Minibinder mutations against a DUF2794 domain-containing protein from Rhodospirillales

A tyrosine marks this site on the DUF2794 domain-containing protein from Rhodospirillales, lying on an exposed β-strand beside a helix. The starting design, a 68-residue minibinder, paired its first strand with that target strand and laid its second helix against the target helix.

Target sequence: MAQVIRLADRKKRGAPVYFNRAELNALLAVYSRFVAKGEWRDYGIAHEPGMARFSVHRHTHETAQYTVVKLAPRGPNAAPEYLLFEGDKRIRRSTSLLDLLNLFDKPVRLISS

Starting binder sequence: QALESFRVRIVPRPDGVTVIFEVREGGKVRRIDRETLPRSALGDPSALFRFFRSLFERYLRARERERR

Computed backbone of the complex, before any changes:
Amino acid sequence: MAQVIRLADRKKRGAPVYFNRAELNALLAVYSRFVAKGEWRDYGIAHEPGMARFSVHRHTHETAQYTVVKLAPRGPNAAPEYLLFEGDKRIRRSTSLLDLLNLFDKPVRLISS
Amino acid sequence: QALESFRVRIVPRPDGVTVIFEVREGGKVRRIDRETLPRSALGDPSALFRFFRSLFERYLRARERERR
């Protein structure tokens, strides 16, 4: 009874935003690649009223090095929006998660190209 | 405040990798699991991806049982 009542109260505060399976697969694929490189160690996912966050950390007790935020759509026919933060600075915004994440595929910041 | 959150920690060891999975709901710890991967998994992004996807899907299945 009490647990059911608390779930209903959470719905009254607004529904959480979730990453769907395709979004999670994309995020985990990038994360897994950078863990294999030794660049990232931990990840976190938070589902909140109005947004979902996926964060990556270089070390367990440090603040997130990067965070992807999915914002609730502004209407029933609107696409979700995605933000990419480096630390506390927003560095990208897109309606396509894959476009947002392609920063991690490109060697623009690398000398080797 | 997060309604639900997950944290995955990677703890490399000489002969393996310990993965700690923590779930919080309303700020309270609901679940902590520990699993081990072979050391070779750290150099294999596909193995890591399959493991993390599987870990999250097992959690989602358990959460659905709790919401009945």

All structures and outcomes here were computed, and none was confirmed by experiment. Each mutant was made from the running best and compared with it, and every mutation was in the binder.

F6A shortened a first-strand phenylalanine that packed on target I45 and H47. Applied to this binder, it was predicted to be detrimental to binding. Alanine kept the backbone hydrogen bond to I45 but lost the packing, and binder F52 lost contact with target Y43. Alanine's small surface and weak strand preference may both have contributed.

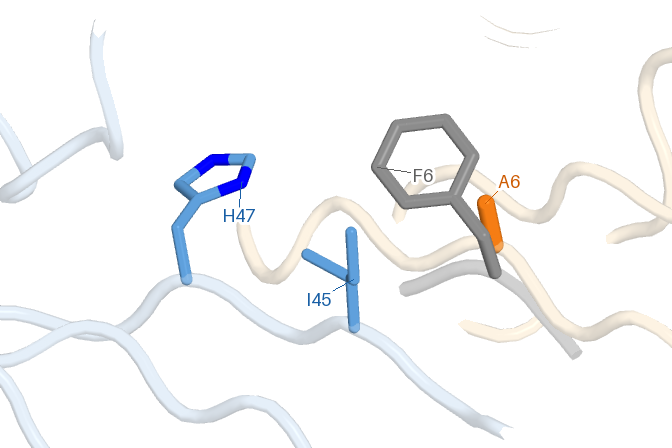
F6A beside target I45 and H47, with the old side chain gray, the new one orange and target residues blue. Each close-up shows one of several predicted models, with close polar atoms joined by dashes; a bond that most other predictions lack is treated as absent in the text.

R30N replaced a third-strand arginine that had no steady target contact. Following this mutation, the complex showed impaired predicted binding. Asparagine made no steady contact either, so the interface offered no explanation.

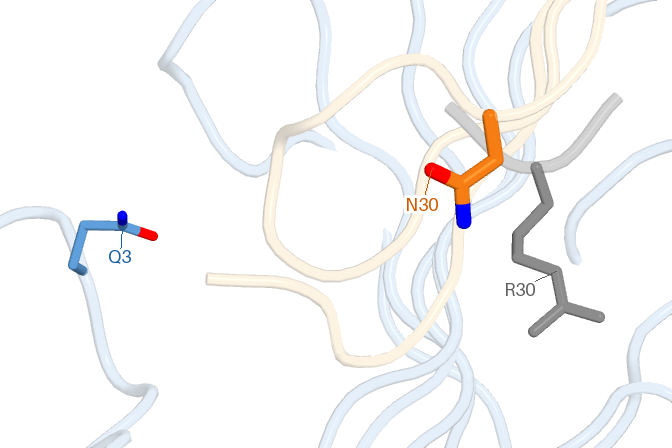
R30N, shown with target Q3.

I10M changed a first-strand isoleucine that packed on target R41 and hydrogen-bonded through its backbone to D42. According to the structural model, it increased binding, and the mutant became the running best. Methionine kept both contacts and also reached target V35, although binder F52 drew away from target L28 and Y43. The longer, flexible side chain probably helped by spanning the target's strand and helix.

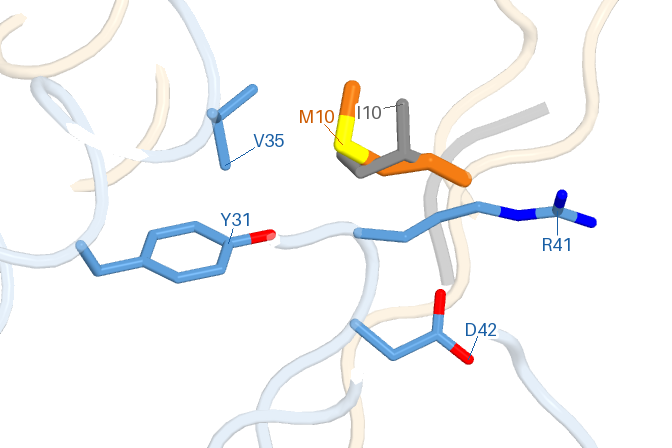
I10M among target Y31, V35, R41 and D42.

E57A removed a second-helix glutamate that formed a salt bridge with target R21. The mutation was predicted to weaken binding. Alanine touched nothing steadily, which suggested that the charge pair had been useful.

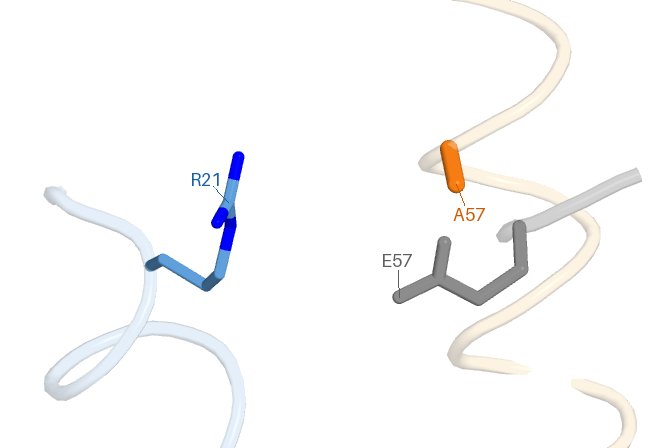
E57A opposite target R21.

F6V returned to the strand phenylalanine, which now packed only on target I45. Afterwards, the complex showed essentially unchanged predicted binding, and phenylalanine stayed. Valine held the backbone bond without the packing, while binder E4 traded a hydrogen bond to target H47 for packing. The ring therefore seemed dispensable, perhaps because valine suits a strand better than alanine does.

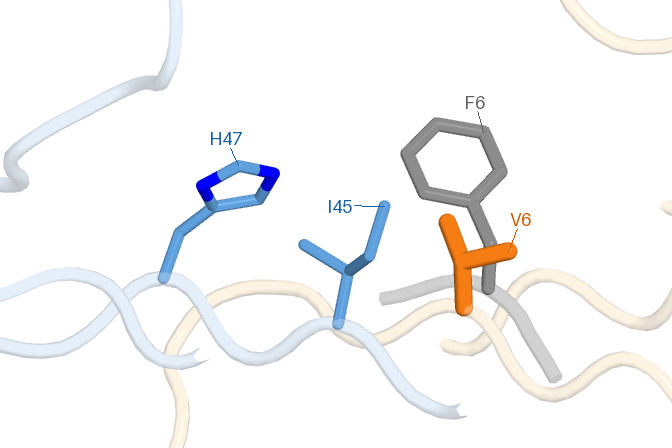
F6V next to target I45 and H47.

E4T altered a first-strand glutamate that hydrogen-bonded to target H47 through both backbone and side chain. In the model it strengthened binding, and it joined I10M in the running best. Threonine kept only the backbone bond. Elsewhere, binder F56 shifted from target L24 to L28 and Y43, while binder S5 and R9 lost contact with target A46 and T60, respectively. Being β-branched, threonine may have steadied the paired strand.

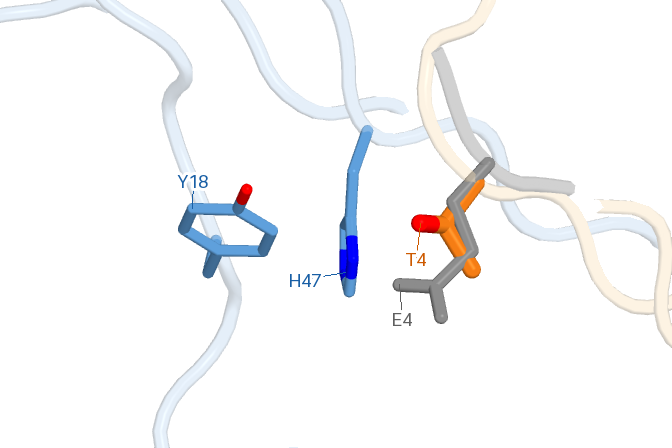
E4T with target Y18 and H47.

F6Y added a hydroxyl to the ring that packed on target I45. In this binder, it was predicted to be strongly detrimental. Tyrosine kept the backbone bond and packed on both I45 and H47, and nearby binder residues gained contacts, but binder F56 lost target L28 and Y43. The hydroxyl may have been hard to accommodate without displacing the binder helix.

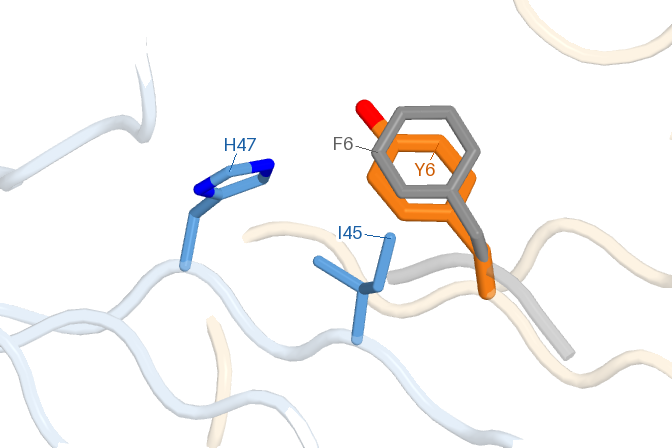
F6Y alongside target I45 and H47.

T4Y put an aromatic ring in place of the threonine whose backbone paired with target H47. Following the mutation, modelled binding was greatly impaired. The backbone bond survived, but the ring found no steady partner, and binder F56 moved from target L28 and Y43 back to L24. Bulk seemed unwelcome here, though the contacts did not account for so large a loss.

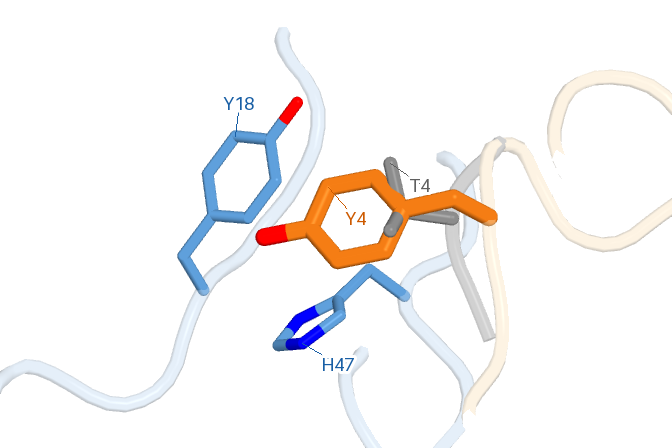
T4Y near target Y18 and H47.

D44M replaced a loop aspartate that only grazed target A36. The structural model indicated decreased binding. Methionine was just as distant, leaving the contacts uninformative. Aspartates just before a helix often cap it, and that role may have been lost.

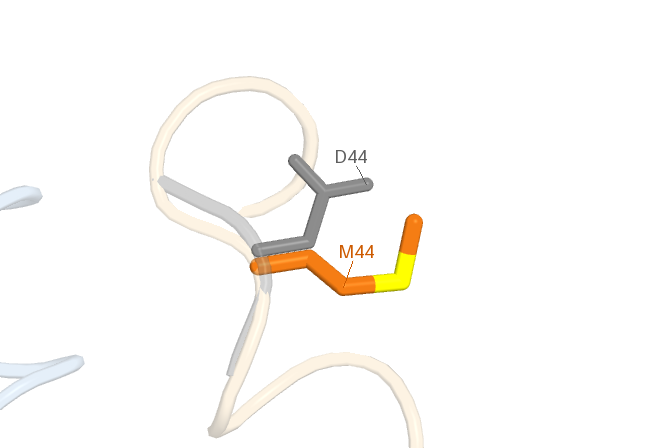
D44M, with no target residue close enough to be drawn.

F56Y added a hydroxyl to a second-helix phenylalanine that packed on target L28, Y43 and I45. It was predicted to be detrimental to binding. Tyrosine touched L24 and I45 instead, and binder L3 lost its packing on target P16 and its backbone bond to H47 while gaining other packing. The longer side chain probably fitted poorly, and its hydroxyl gained no hydrogen bond to the target.

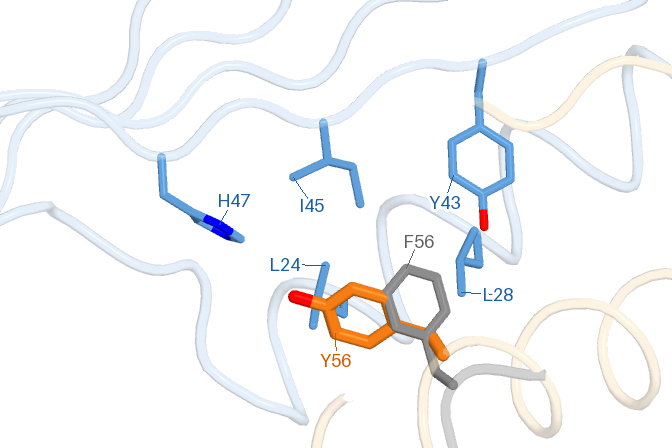
F56Y among target L24, L28, Y43, I45 and H47.

F49Y made the same substitution at a helix residue that packed on target N25, L28 and A29 and hydrogen-bonded through its backbone to S32. The resulting complex showed about the same predicted binding, and the mutation was not kept. Tyrosine preserved those contacts and added a hydrogen bond to N25, while binder F56 exchanged target L28 for L24. The new bond may only have repaid the cost of displacing water.

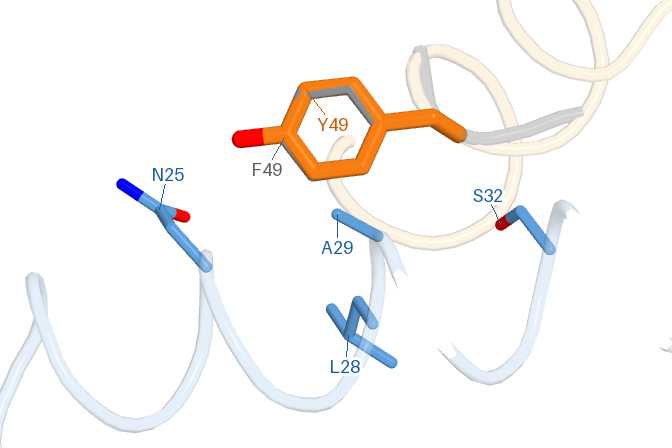
F49Y against target N25, L28, A29 and S32.

F56H placed a smaller, polar ring where phenylalanine packed on target L28, Y43 and I45. According to the model, it increased binding, and it was carried forward with E4T/I10M. Histidine packed on target L24 and hydrogen-bonded to Y43. Binder F52 regained target L28 and Y43, and binder T4 gained a further bond to target H47. Unlike tyrosine, histidine apparently offered a polar atom at the right distance for Y43 while leaving room for F52.

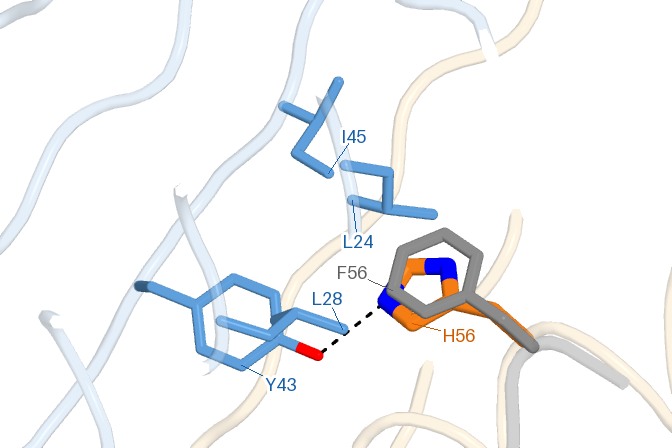
F56H with target L24, L28, Y43 and I45.

L48F enlarged a helix leucine that packed on target S32, V35 and A36. The mutation was predicted to harm binding severely. Phenylalanine touched the same residues, so no lost contact explained the result. A rigid ring may simply have been too large for this close approach between helices.

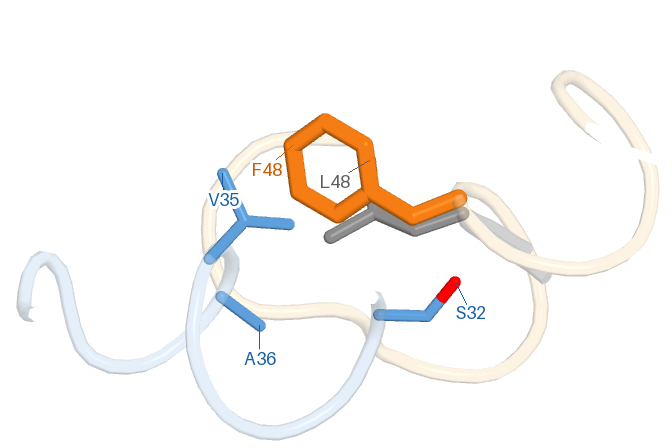
L48F facing target S32, V35 and A36.

F52D introduced a charge where a helix phenylalanine packed on target L28, Y31 and Y43. Following it, the complex showed sharply impaired predicted binding. Aspartate still touched L28 and Y43 and even hydrogen-bonded to Y43, but it lost Y31, and binder M10 lost target V35. That bond probably could not offset burying a carboxylate in a largely hydrophobic patch.

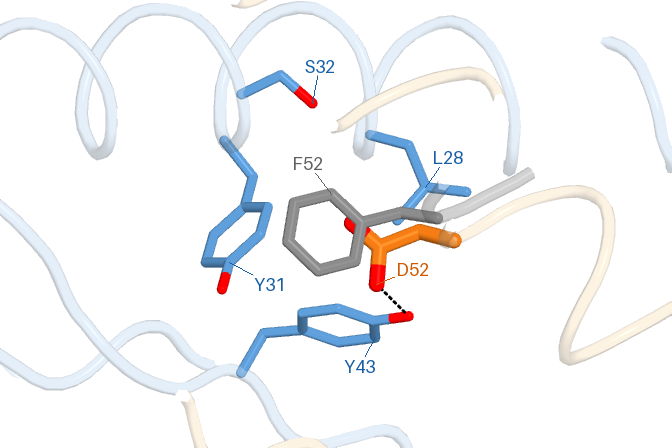
F52D amid target L28, Y31, S32 and Y43.

R9Y exchanged a first-strand arginine that packed on target D42 and T60. In the model, binding was largely unaffected, and arginine was retained. Tyrosine touched only T60, while binder R7 gained a hydrogen bond to the backbone of target Y43. The positive charge at position 9 appeared to matter little.

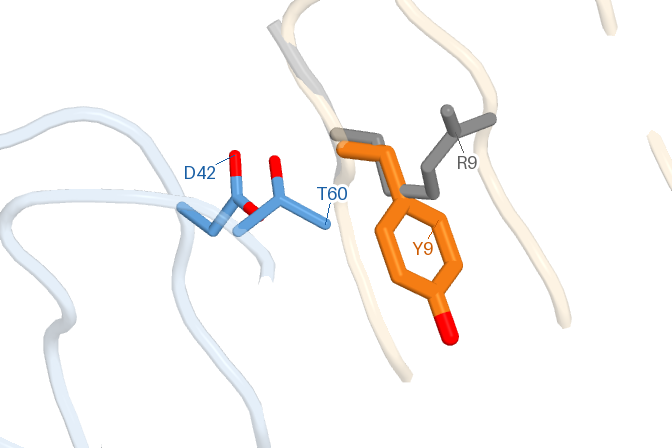
R9Y beside target D42 and T60.

F6M offered a flexible side chain in place of the ring, which by then packed on target I45 and H47 again. It was predicted to be neutral for binding and was not adopted. Methionine kept the backbone bond and packing at I45 but lost H47, and binder T4 lost a bond to H47. As with valine, a moderately sized nonpolar residue seemed sufficient.

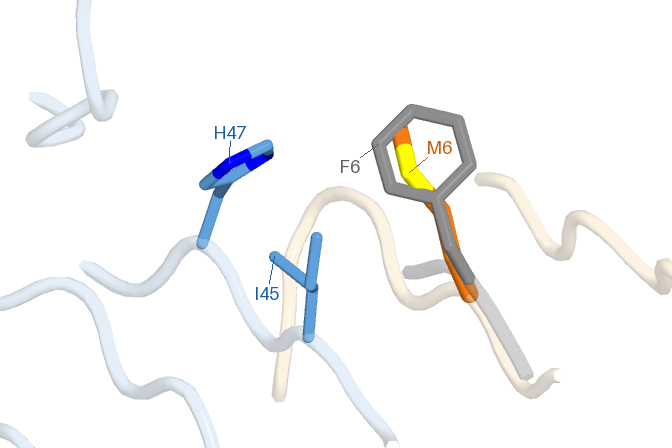
F6M near target I45 and H47.

The best design overall was E4T/I10M/F56H. It was predicted to bind far better than the starting design, and its interface was modelled with confidence.

Final binder sequence: QALTSFRVRMVPRPDGVTVIFEVREGGKVRRIDRETLPRSALGDPSALFRFFRSLHERYLRARERERR

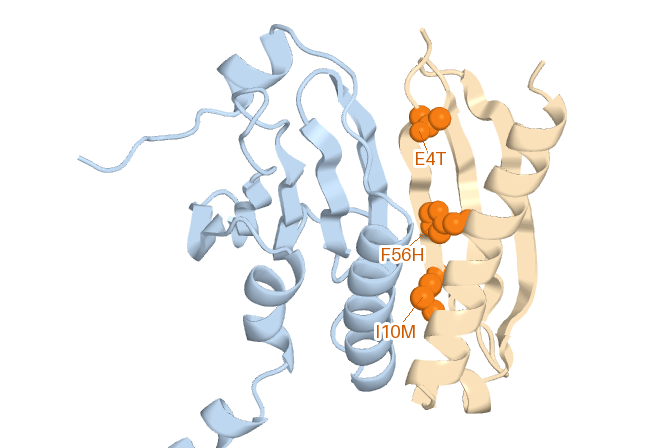
The final complex, with the target pale blue, the binder pale orange and the side chains that differ from the start as orange spheres.

The predictions favor a binder strand whose positions 4, 6 and 8 pair with the backbone of target H47, I45 and Y43. Along it, they favor threonine at 4, a nonpolar residue larger than alanine at 6 (phenylalanine, valine or methionine), and methionine at 10 to reach target V35. Position 9 tolerated arginine or tyrosine.

On the binder helix, they favor leucine at 48 against target S32, V35 and A36, phenylalanine or tyrosine at 49, and phenylalanine at 52 against target L28, Y31 and Y43. Histidine at 56 can hydrogen-bond to target Y43, and glutamate at 57 pairs with target R21. The predictions argue against tyrosine at 4, 6 or 56, phenylalanine at 48 and aspartate at 52. They also favor keeping binder R30 and D44, since replacing either lowered predicted binding despite little or no target contact.